# Shaping a nanobody against a HicB family antitoxin

The target was a type II toxin-antitoxin system HicB family antitoxin.

Target sequence: MRKLTCYAWGRPGDWEAICVDYDLPAQGETLDEVRRELADAVDTYLEYVADLPASERQAFLNRKAPLSLRLRLSLESKASQVLTALRLTSDRGGLARARFVVTPTA

Starting nanobody, numbered sequentially rather than by an antibody scheme: QVQLVESGGGLVQPRGSLRLSCAASGFKKSSGIISWYRQAPGKEREMVSTIFGGSSNTNYSDSVKGRFTISRDNAKNTVYLHMNSLKPEDTAVYYCNAYSGKDRPWGQGTQVTVSS

Backbone model:
């Protein structure tokens, strides 16, 4: 099974997420909701791609989010983890952030 | 639940342009996969264009590449199909379709007629 790298950010009531391996966004009110929405979006995307002619499928399996966005999200996620691990100032005044993995079910 | 309403169809001269809109309701925010399909009289429905998230992740059928552009306005929860260089062969009812979670709702369709 392939594991897909995803990021989420937000405030209570307003969360956004992206699966960077397929450039797929999702939105939700909580982190748990946006994770579920993104997992469903990934499954739906892969079902759509499987219905394409075989000659077209590989382009969509290799269509990642832009490199600059992937780097920014990775760095912002690592910075958030470091600050939390050192028990420095919380993200109050800024966005909460998370990095997570989605494994397709279909 | 999620509902889609197409608009913007009409009668247009060859080589003319139209912009179709697919307004989504029941979505919290615009996400998921939105496709445009069309069906001409006596023909099977065919995919025209799909947008998968951001505007850079798009797909077009060969018959419309270079003439049609799909885009999304998240603030309005609307997906657009910009149709340029229209041909009589583009005459059809145009439908939008969502791949959003488990549901795959369709709109009611909007007629596009390109006069010969």
């Amino acid at each position: 099974m392939r594991k897909l790298t995803c990021y989420a950010w937000g405030r209570p009531g307003d969360w956004e997420a992206i699966c960077v391996d397929y450039d797929l966004p999702a939105q939700g009110e909580t982190l748990d909701e946006v994770r579920r929405e993104l997992a469903d979006a990934v499954d739906t995307y892969l079902e759509y791609v499987a219905d394409l002619p075989a000659s077209e499928r590989q382009a969509f399996l290799n269509r990642k989010a832009p490199l600059s966005l992937r780097l920014r999200l990775s760095l912002e996620s690592k910075a958030s983890q470091v600050l939390t691990a050192l028990r420095l100032t919380s993200d109050r005044g800024g966005l909460a952030r998370a990095r997570f993995v989605v494994t397709p079910t279909a | 639940q999620v509902q889609l309403v197409e608009s913007g169809g009409g009668l247009v001269q060859p080589r003319g342009s139209l912009r179709l809109s697919c307004a989504a309701s029941g979505f919290k925010k615009s996400s998921g996969i939105i496709s445009w399909y069309r069906q001409a009289p006596g023909k099977e429905r065919e995919m025209v264009s799909t947008i998968f998230g951001g505007s850079s992740n798009t797909n077009y059928s060969d018959s419309v590449k270079g003439r049609f552009t799909i885009s999304r306005d998240n603030a309005k929860n609307t997906v657009y199909l910009h149709m340029n260089s229209l041909k009589p062969e583009d005459t059809a009812v145009y439908y939008c379709n969502a791949y959003s979670g488990k549901d795959r709702p369709w709109g009611q369709g909007t007629q596009v007629t390109v006069s010969s």

Every structure and outcome here came from prediction, and no affinity was measured.

## Round 1: K29H and S56E

K29H in CDR1, together with S56E in CDR2, was expected to hurt binding. The binder's K29 had no stable partner, while S56 hydrogen-bonded to the target's D23. The variant could not be placed reliably. A glutamate beside an aspartate might have caused repulsion, but the two replacements were not tested separately. The starting sequence remained the working design.

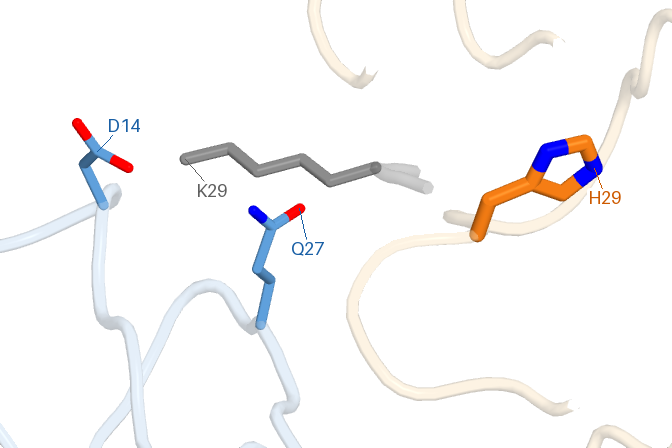
K29H with target residues D14 and Q27, showing the old side chain in gray, the new one in orange and the target in blue. In every panel, a dashed line is a polar contact in that particular model; the text counts only contacts that most of the models share.

## Round 2: G54S and N59Y

The CDR2 replacements G54S and N59Y were expected to help, and both were carried forward. The binder's N59 had hydrogen-bonded to the target's Y48 and rested against F60. Tyrosine gave up the bond but kept F60, plausibly a good partner for an aromatic ring. The new S54 only grazed the target's P25, where glycine had made no lasting contact. Elsewhere, the binder's I33, N57 and Y99 gained contacts with the target's Y48, D23 backbone and D51, respectively.

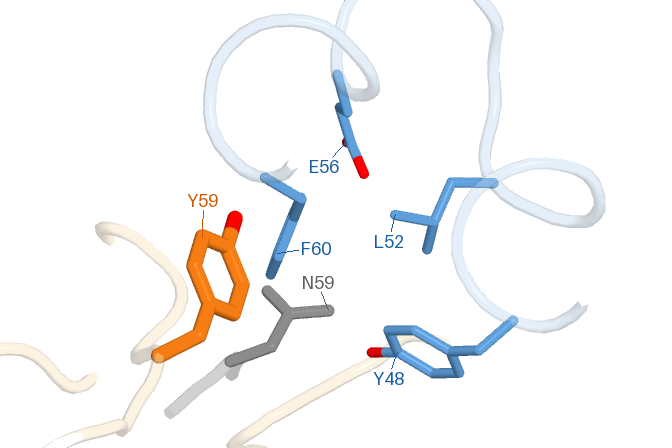
N59Y with the target's Y48, L52, E56 and F60.

## Round 3: S54K, Y99N and S100L

Combining S54K in CDR2 with Y99N and S100L in CDR3 was expected to hurt badly. The two serines had only brushed the target, but the binder's Y99 had lain against the target's E47, Y48 and D51, hydrogen-bonding to the last. No dependable binding mode emerged. Losing that ring was a plausible cause, though the bulkier lysine and leucine could have contributed. The working design stayed as it was.

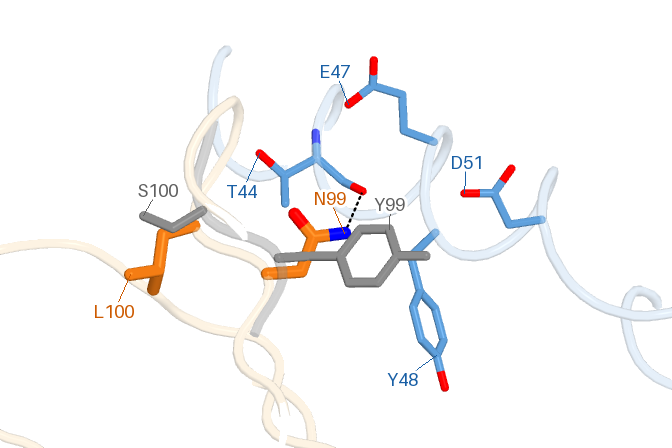
Y99N and S100L with the target's T44, E47, Y48 and D51.

## Round 4: S55I, N57D and S100V

S55I and N57D in CDR2, with S100V in CDR3, were expected to help, and all three entered the working design. Isoleucine settled against the target's P25 and R63, where serine had held nothing steadily. The binder's N57 had hydrogen-bonded to the target's R63 and D23 backbone; aspartate instead formed a salt bridge with R63. V100 lost serine's faint touch on the target's T44.

The binder also shifted. Its S31 reached the target's A41, its framework M47 met Y48 and D51, and its I33 left Y45. Added nonpolar contact and charge pairing could both have helped, but their shares were unknown.

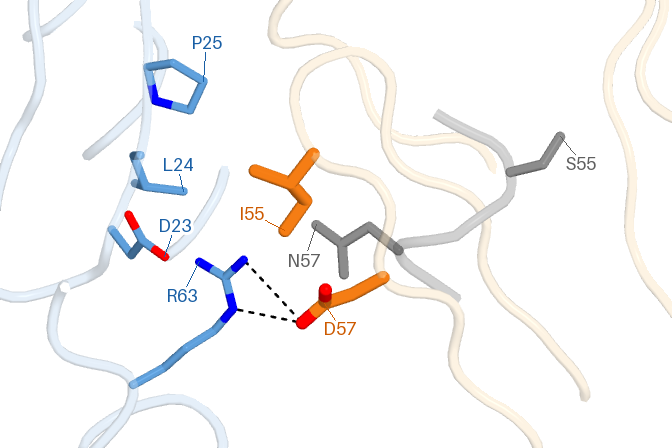
N57D and S55I with the target's D23, L24, P25 and R63.

## Round 5: Y59V

On its own, Y59V in CDR2 was expected to hurt severely, and it was discarded. The binder's tyrosine by now lay against the target's L52, E56 and F60. With valine, the prediction found no convincing arrangement. A short, branched side chain probably could not span that patch, so being hydrophobic was apparently not enough.

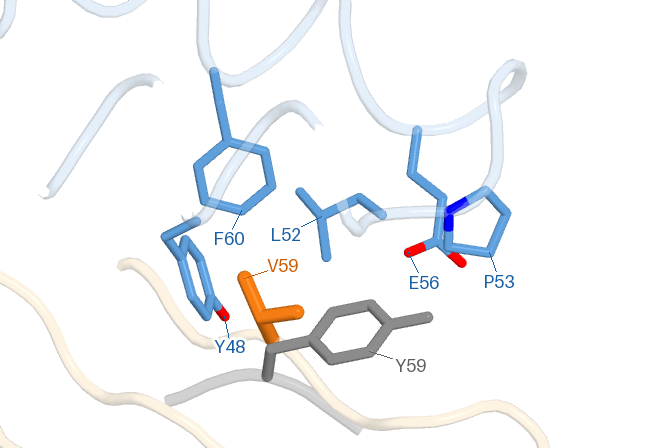
Y59V with the target's Y48, L52, P53, E56 and F60.

## Round 6: S35E and G101Q

S35E in CDR1 and G101Q in CDR3 were together expected to hurt a great deal. The binder's S35 had skimmed the target's Y48, and G101 had skimmed T44 and E47. The variant's placement was unreliable. Either longer side chain might have crowded the target helix, and neither was kept.

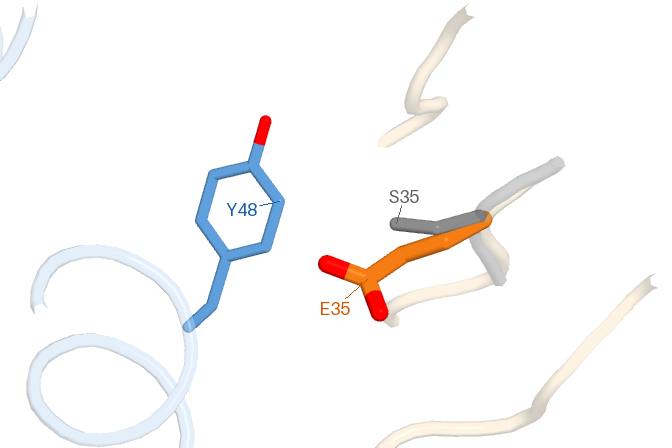
S35E with the target's Y48.

## Round 7: F52L, I55D and Y99L

Next came F52L and I55D in CDR2 with Y99L in CDR3, a set expected to hurt heavily. The binder's F52 had nestled among the target's Y45, Y48 and F60, I55 against P25 and R63, and Y99 along E47, Y48 and D51. No trustworthy complex remained. Removing two rings and charging a nonpolar position offered several possible causes. The working design was unchanged.

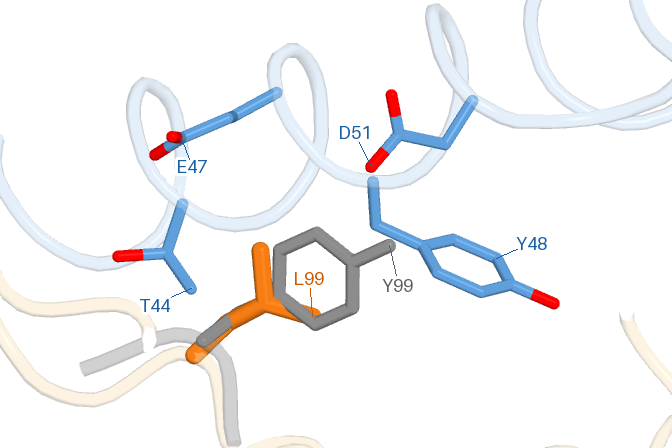
Y99L with the target's T44, E47, Y48 and D51.

## Round 8: T50K and S54N

The CDR2 pair T50K and S54N was expected to hurt greatly and was dropped. The binder's T50 had both touched and hydrogen-bonded to the target's Y48, while S54 sat against P25. The model could not place the variant with confidence. A long, charged lysine may have fitted poorly in threonine's space, although asparagine could not be cleared.

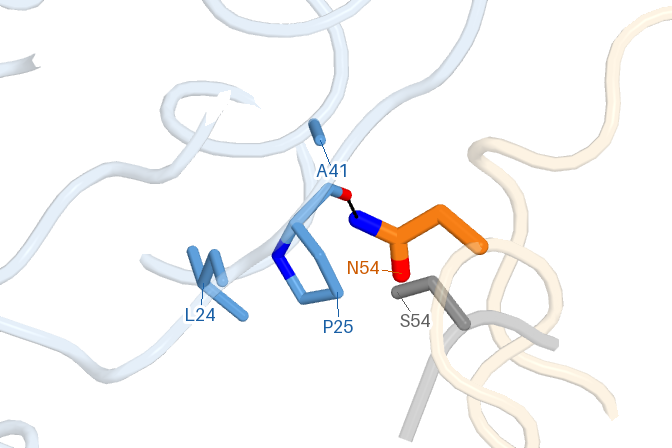
S54N with the target's L24, P25 and A41.

## Round 9: Y99F and R104H

In CDR3, Y99F and R104H were expected to hurt sharply. The binder's Y99 had hydrogen-bonded to the target's D51, and R104 had formed a salt bridge with it. The variant bound in a different modelled orientation, with F99 against the target's Y45 and Y48 and H104 just reaching T44. Phenylalanine lacks the hydroxyl and histidine is mostly uncharged, so the pair probably released the hold on D51. Both original residues stayed.

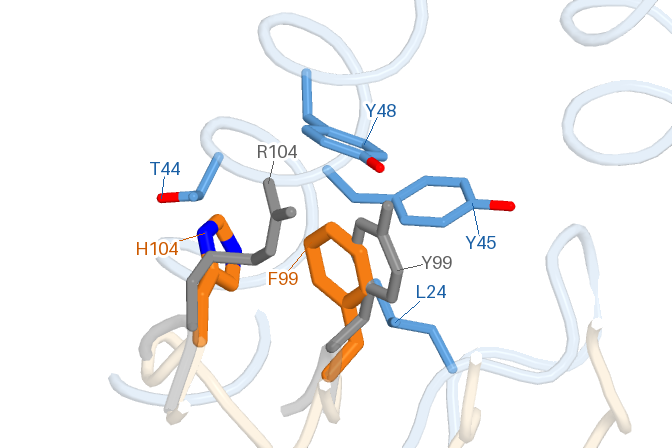
Y99F and R104H with the target's L24, T44, Y45 and Y48.

## Round 10: S56P

The single CDR2 replacement S56P was expected to help, and it joined the working design. Serine no longer had a stable partner, and proline made only glancing contact with the target's R63. That hardly explained the gain. Proline restricts the backbone, so it may have steadied the loop between the binder's I55 and D57.

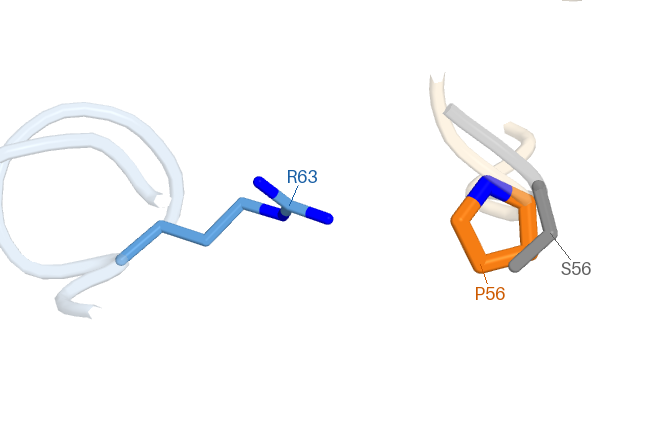
S56P with the target's R63.

## Round 11: S31N

S31N in CDR1 was expected to make little difference. Serine and asparagine both leaned on the target's A41, and the larger amide found no new partner. The working design kept serine.

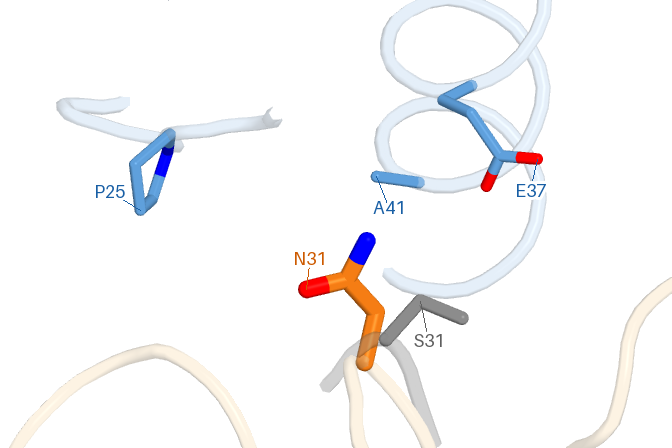
S31N with the target's P25, E37 and A41.

## Round 12: S31T, I55L and Y59F

S31T in CDR1, with I55L and Y59F in CDR2, was expected to hurt. Threonine preserved the contact with the target's A41. Leucine kept the target's L24 and R63 but lost P25, as did the binder's neighboring S54. Phenylalanine kept the target's L52 and E56 but lost F60. These conservative replacements seemed to loosen the fit collectively, and none was retained.

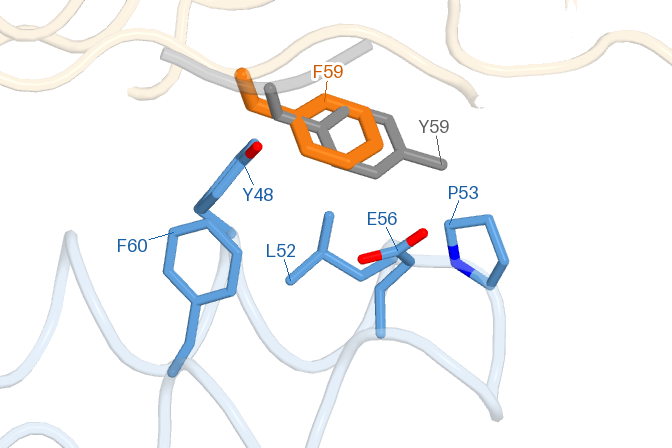
Y59F with the target's Y48, L52, P53, E56 and F60.

## Round 13: K102G

With K102G in CDR3, predicted binding was expected to stay about the same. The binder's lysine had only brushed the target's E47, and glycine made no lasting contact. A nearby opposite charge apparently added little without closer pairing. The replacement was not adopted.

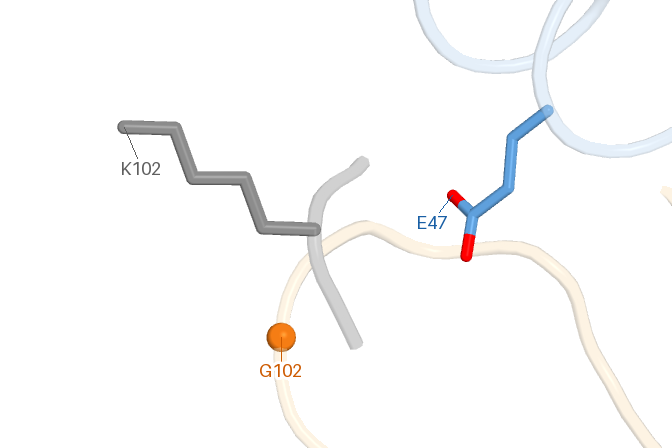
K102G with the target's E47.

## Round 14: P56G and G101R

P56G in CDR2 and G101R in CDR3 were expected to hurt considerably. The binder's P56 had grazed the target's R63, and the backbone of G101 had hydrogen-bonded to T44. The variant had no credible placement. Glycine might have slackened CDR2, or arginine might have obstructed the close approach of CDR3. The working design stood.

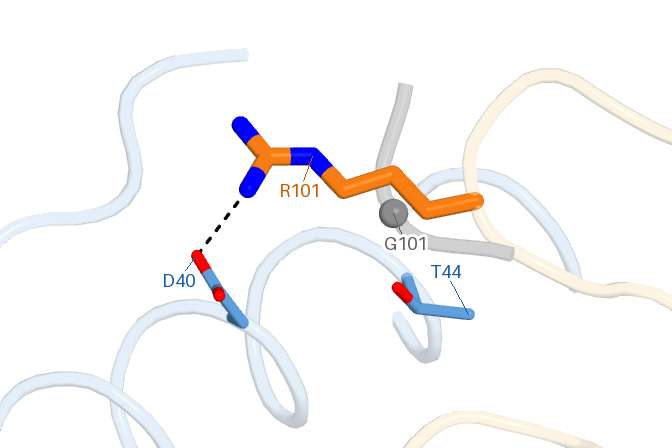
G101R with the target's D40 and T44.

## Round 15: S31N and G53R

S31N in CDR1, now paired with G53R in CDR2, was expected to help, and both were carried forward. The binder's N31 kept serine's contact with the target's A41 and added a hydrogen bond to D40. Neither glycine nor arginine at position 53 held the target steadily. Since S31N alone had been neutral, arginine seemed to matter, by itself or through the pairing. Its contacts did not explain why; loop shape or attraction to the acidic surface were possibilities.

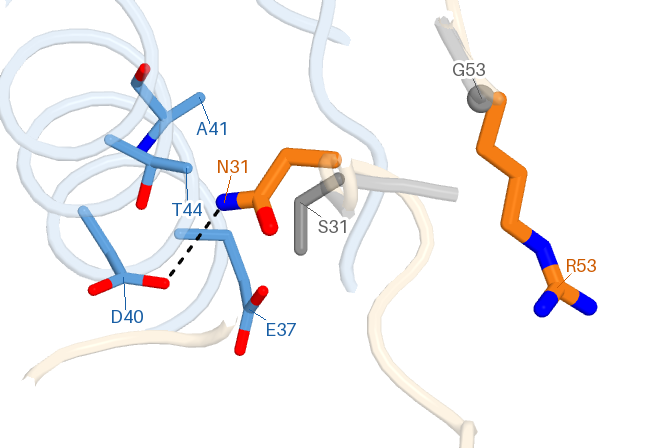
S31N and G53R with the target's E37, D40, A41 and T44.

## Round 16: S30V and Y59A

S30V in CDR1 plus Y59A in CDR2 was expected to hurt severely and was set aside. The binder's S30 had no regular partner, whereas Y59 covered the target's L52, E56 and F60. No reliable complex was predicted. The earlier valine result made the lost ring the likelier cause, though S30V was not tested alone.

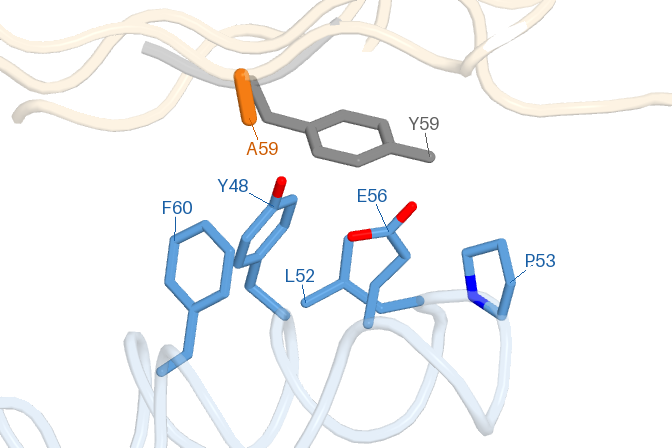
Y59A with the target's Y48, L52, P53, E56 and F60.

## Round 17: Y59N

Restoring the starting CDR2 residue through Y59N was expected to hurt. Asparagine hydrogen-bonded to the target's Y48 and E56 and still touched F60, but lost L52. The binder's K102 gained a salt bridge with the target's E47, while its M47 left D51 and its S54 left P25. The polar bonds may have let asparagine cope better than valine had, without making up for tyrosine's broad surface. Tyrosine remained.

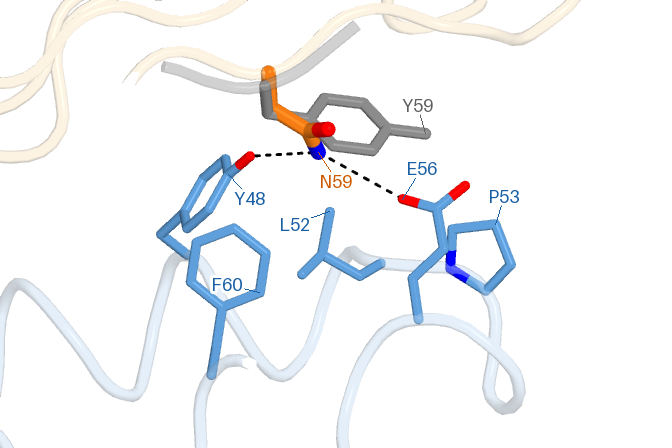
Y59N with the target's Y48, L52, P53, E56 and F60.

## Round 18: I33F

I33F in CDR1 was expected to hurt badly. Phenylalanine kept isoleucine's contacts with the target's T44 and Y48 and added Y45. The binder's Y59 also gained a hydrogen bond to the target's E56, but its I55 lost R63. The contacts did not readily explain so large a decline, though the bigger ring may have disturbed the seating. The working design kept isoleucine.

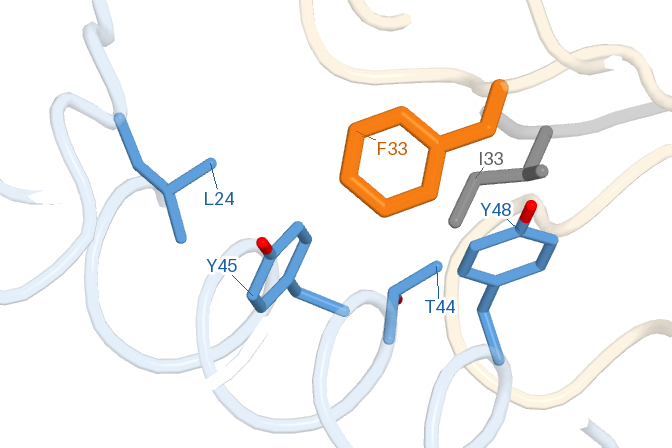
I33F with the target's L24, T44, Y45 and Y48.

## Round 19: P56L, Y99W and R104H

P56L in CDR2, with Y99W and R104H in CDR3, was expected to hurt greatly. The binder's P56 had lightly touched the target's R63, Y99 had lain along E47, Y48 and D51, and R104 had formed salt bridges with E47 and D51. The variant could not be positioned reliably. Lost loop stiffness, a bulkier ring and lost charge were all plausible causes, and none of the replacements was kept.

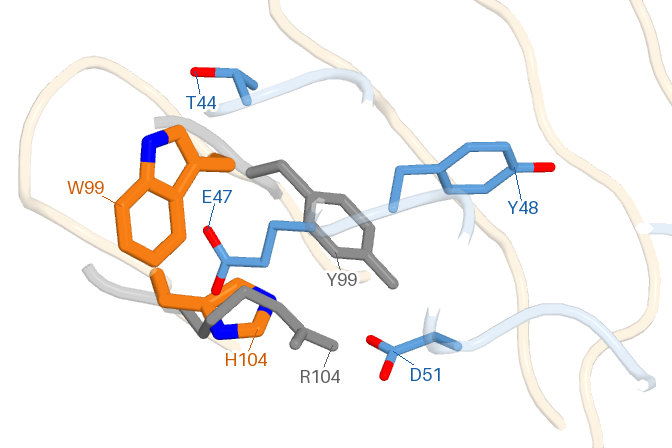
Y99W and R104H with the target's T44, E47, Y48 and D51.

## What the predictions favored

The best design came from round 15 and was expected to bind far better than the start, with a confidently modelled interface. It carried S31N, G53R, G54S, S55I, S56P, N57D, N59Y and S100V.

Final sequence: QVQLVESGGGLVQPRGSLRLSCAASGFKKSNGIISWYRQAPGKEREMVSTIFRSIPDTYYSDSVKGRFTISRDNAKNTVYLHMNSLKPEDTAVYYCNAYVGKDRPWGQGTQVTVSS

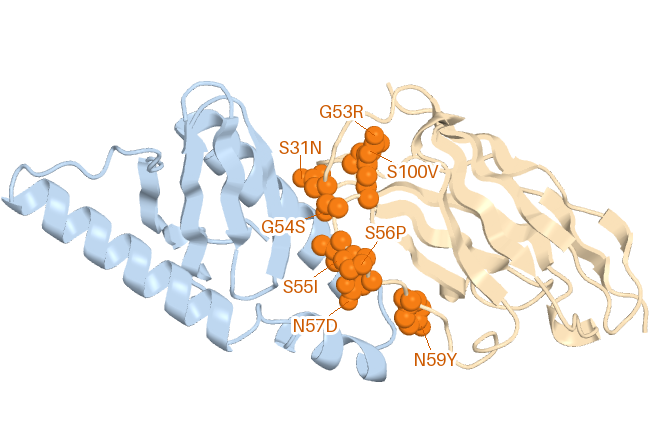
The final complex, with the target in pale blue, the binder in pale orange and side chains that differ from the start as orange spheres.

The predictions favored a close fit around the target's Y45, Y48, L52 and F60. The binder supplied aromatic rings at F52 and Y59, nonpolar side chains at I33 and M47, and a small hydrogen-bonding partner for Y48 at T50. Single replacements gave the firmest evidence: tyrosine over valine or asparagine at 59, isoleucine over phenylalanine at 33, and proline over serine at 56.

Around that core, the favored design matched the target's charges. The binder's Y99 hydrogen-bonded to D51, its R104 paired with E47 and D51, and its K29 and N31 engaged D40. The target's R63 met the binder's acidic D57 and nonpolar I55, which also covered the target's L24 and P25 with help on P25 from S54. The binder's D62 still lay near the target's like-charged E56, and no round changed it.

The predictions argued against shrinking the binder's position 59 or putting a ring at 33. More tentatively, because these replacements came in groups, they argued against replacing F52, Y99 or R104 and against enlarging positions 35, 50, 54 or 101. They favored side chains that fitted the available space, even over ones that made additional contacts.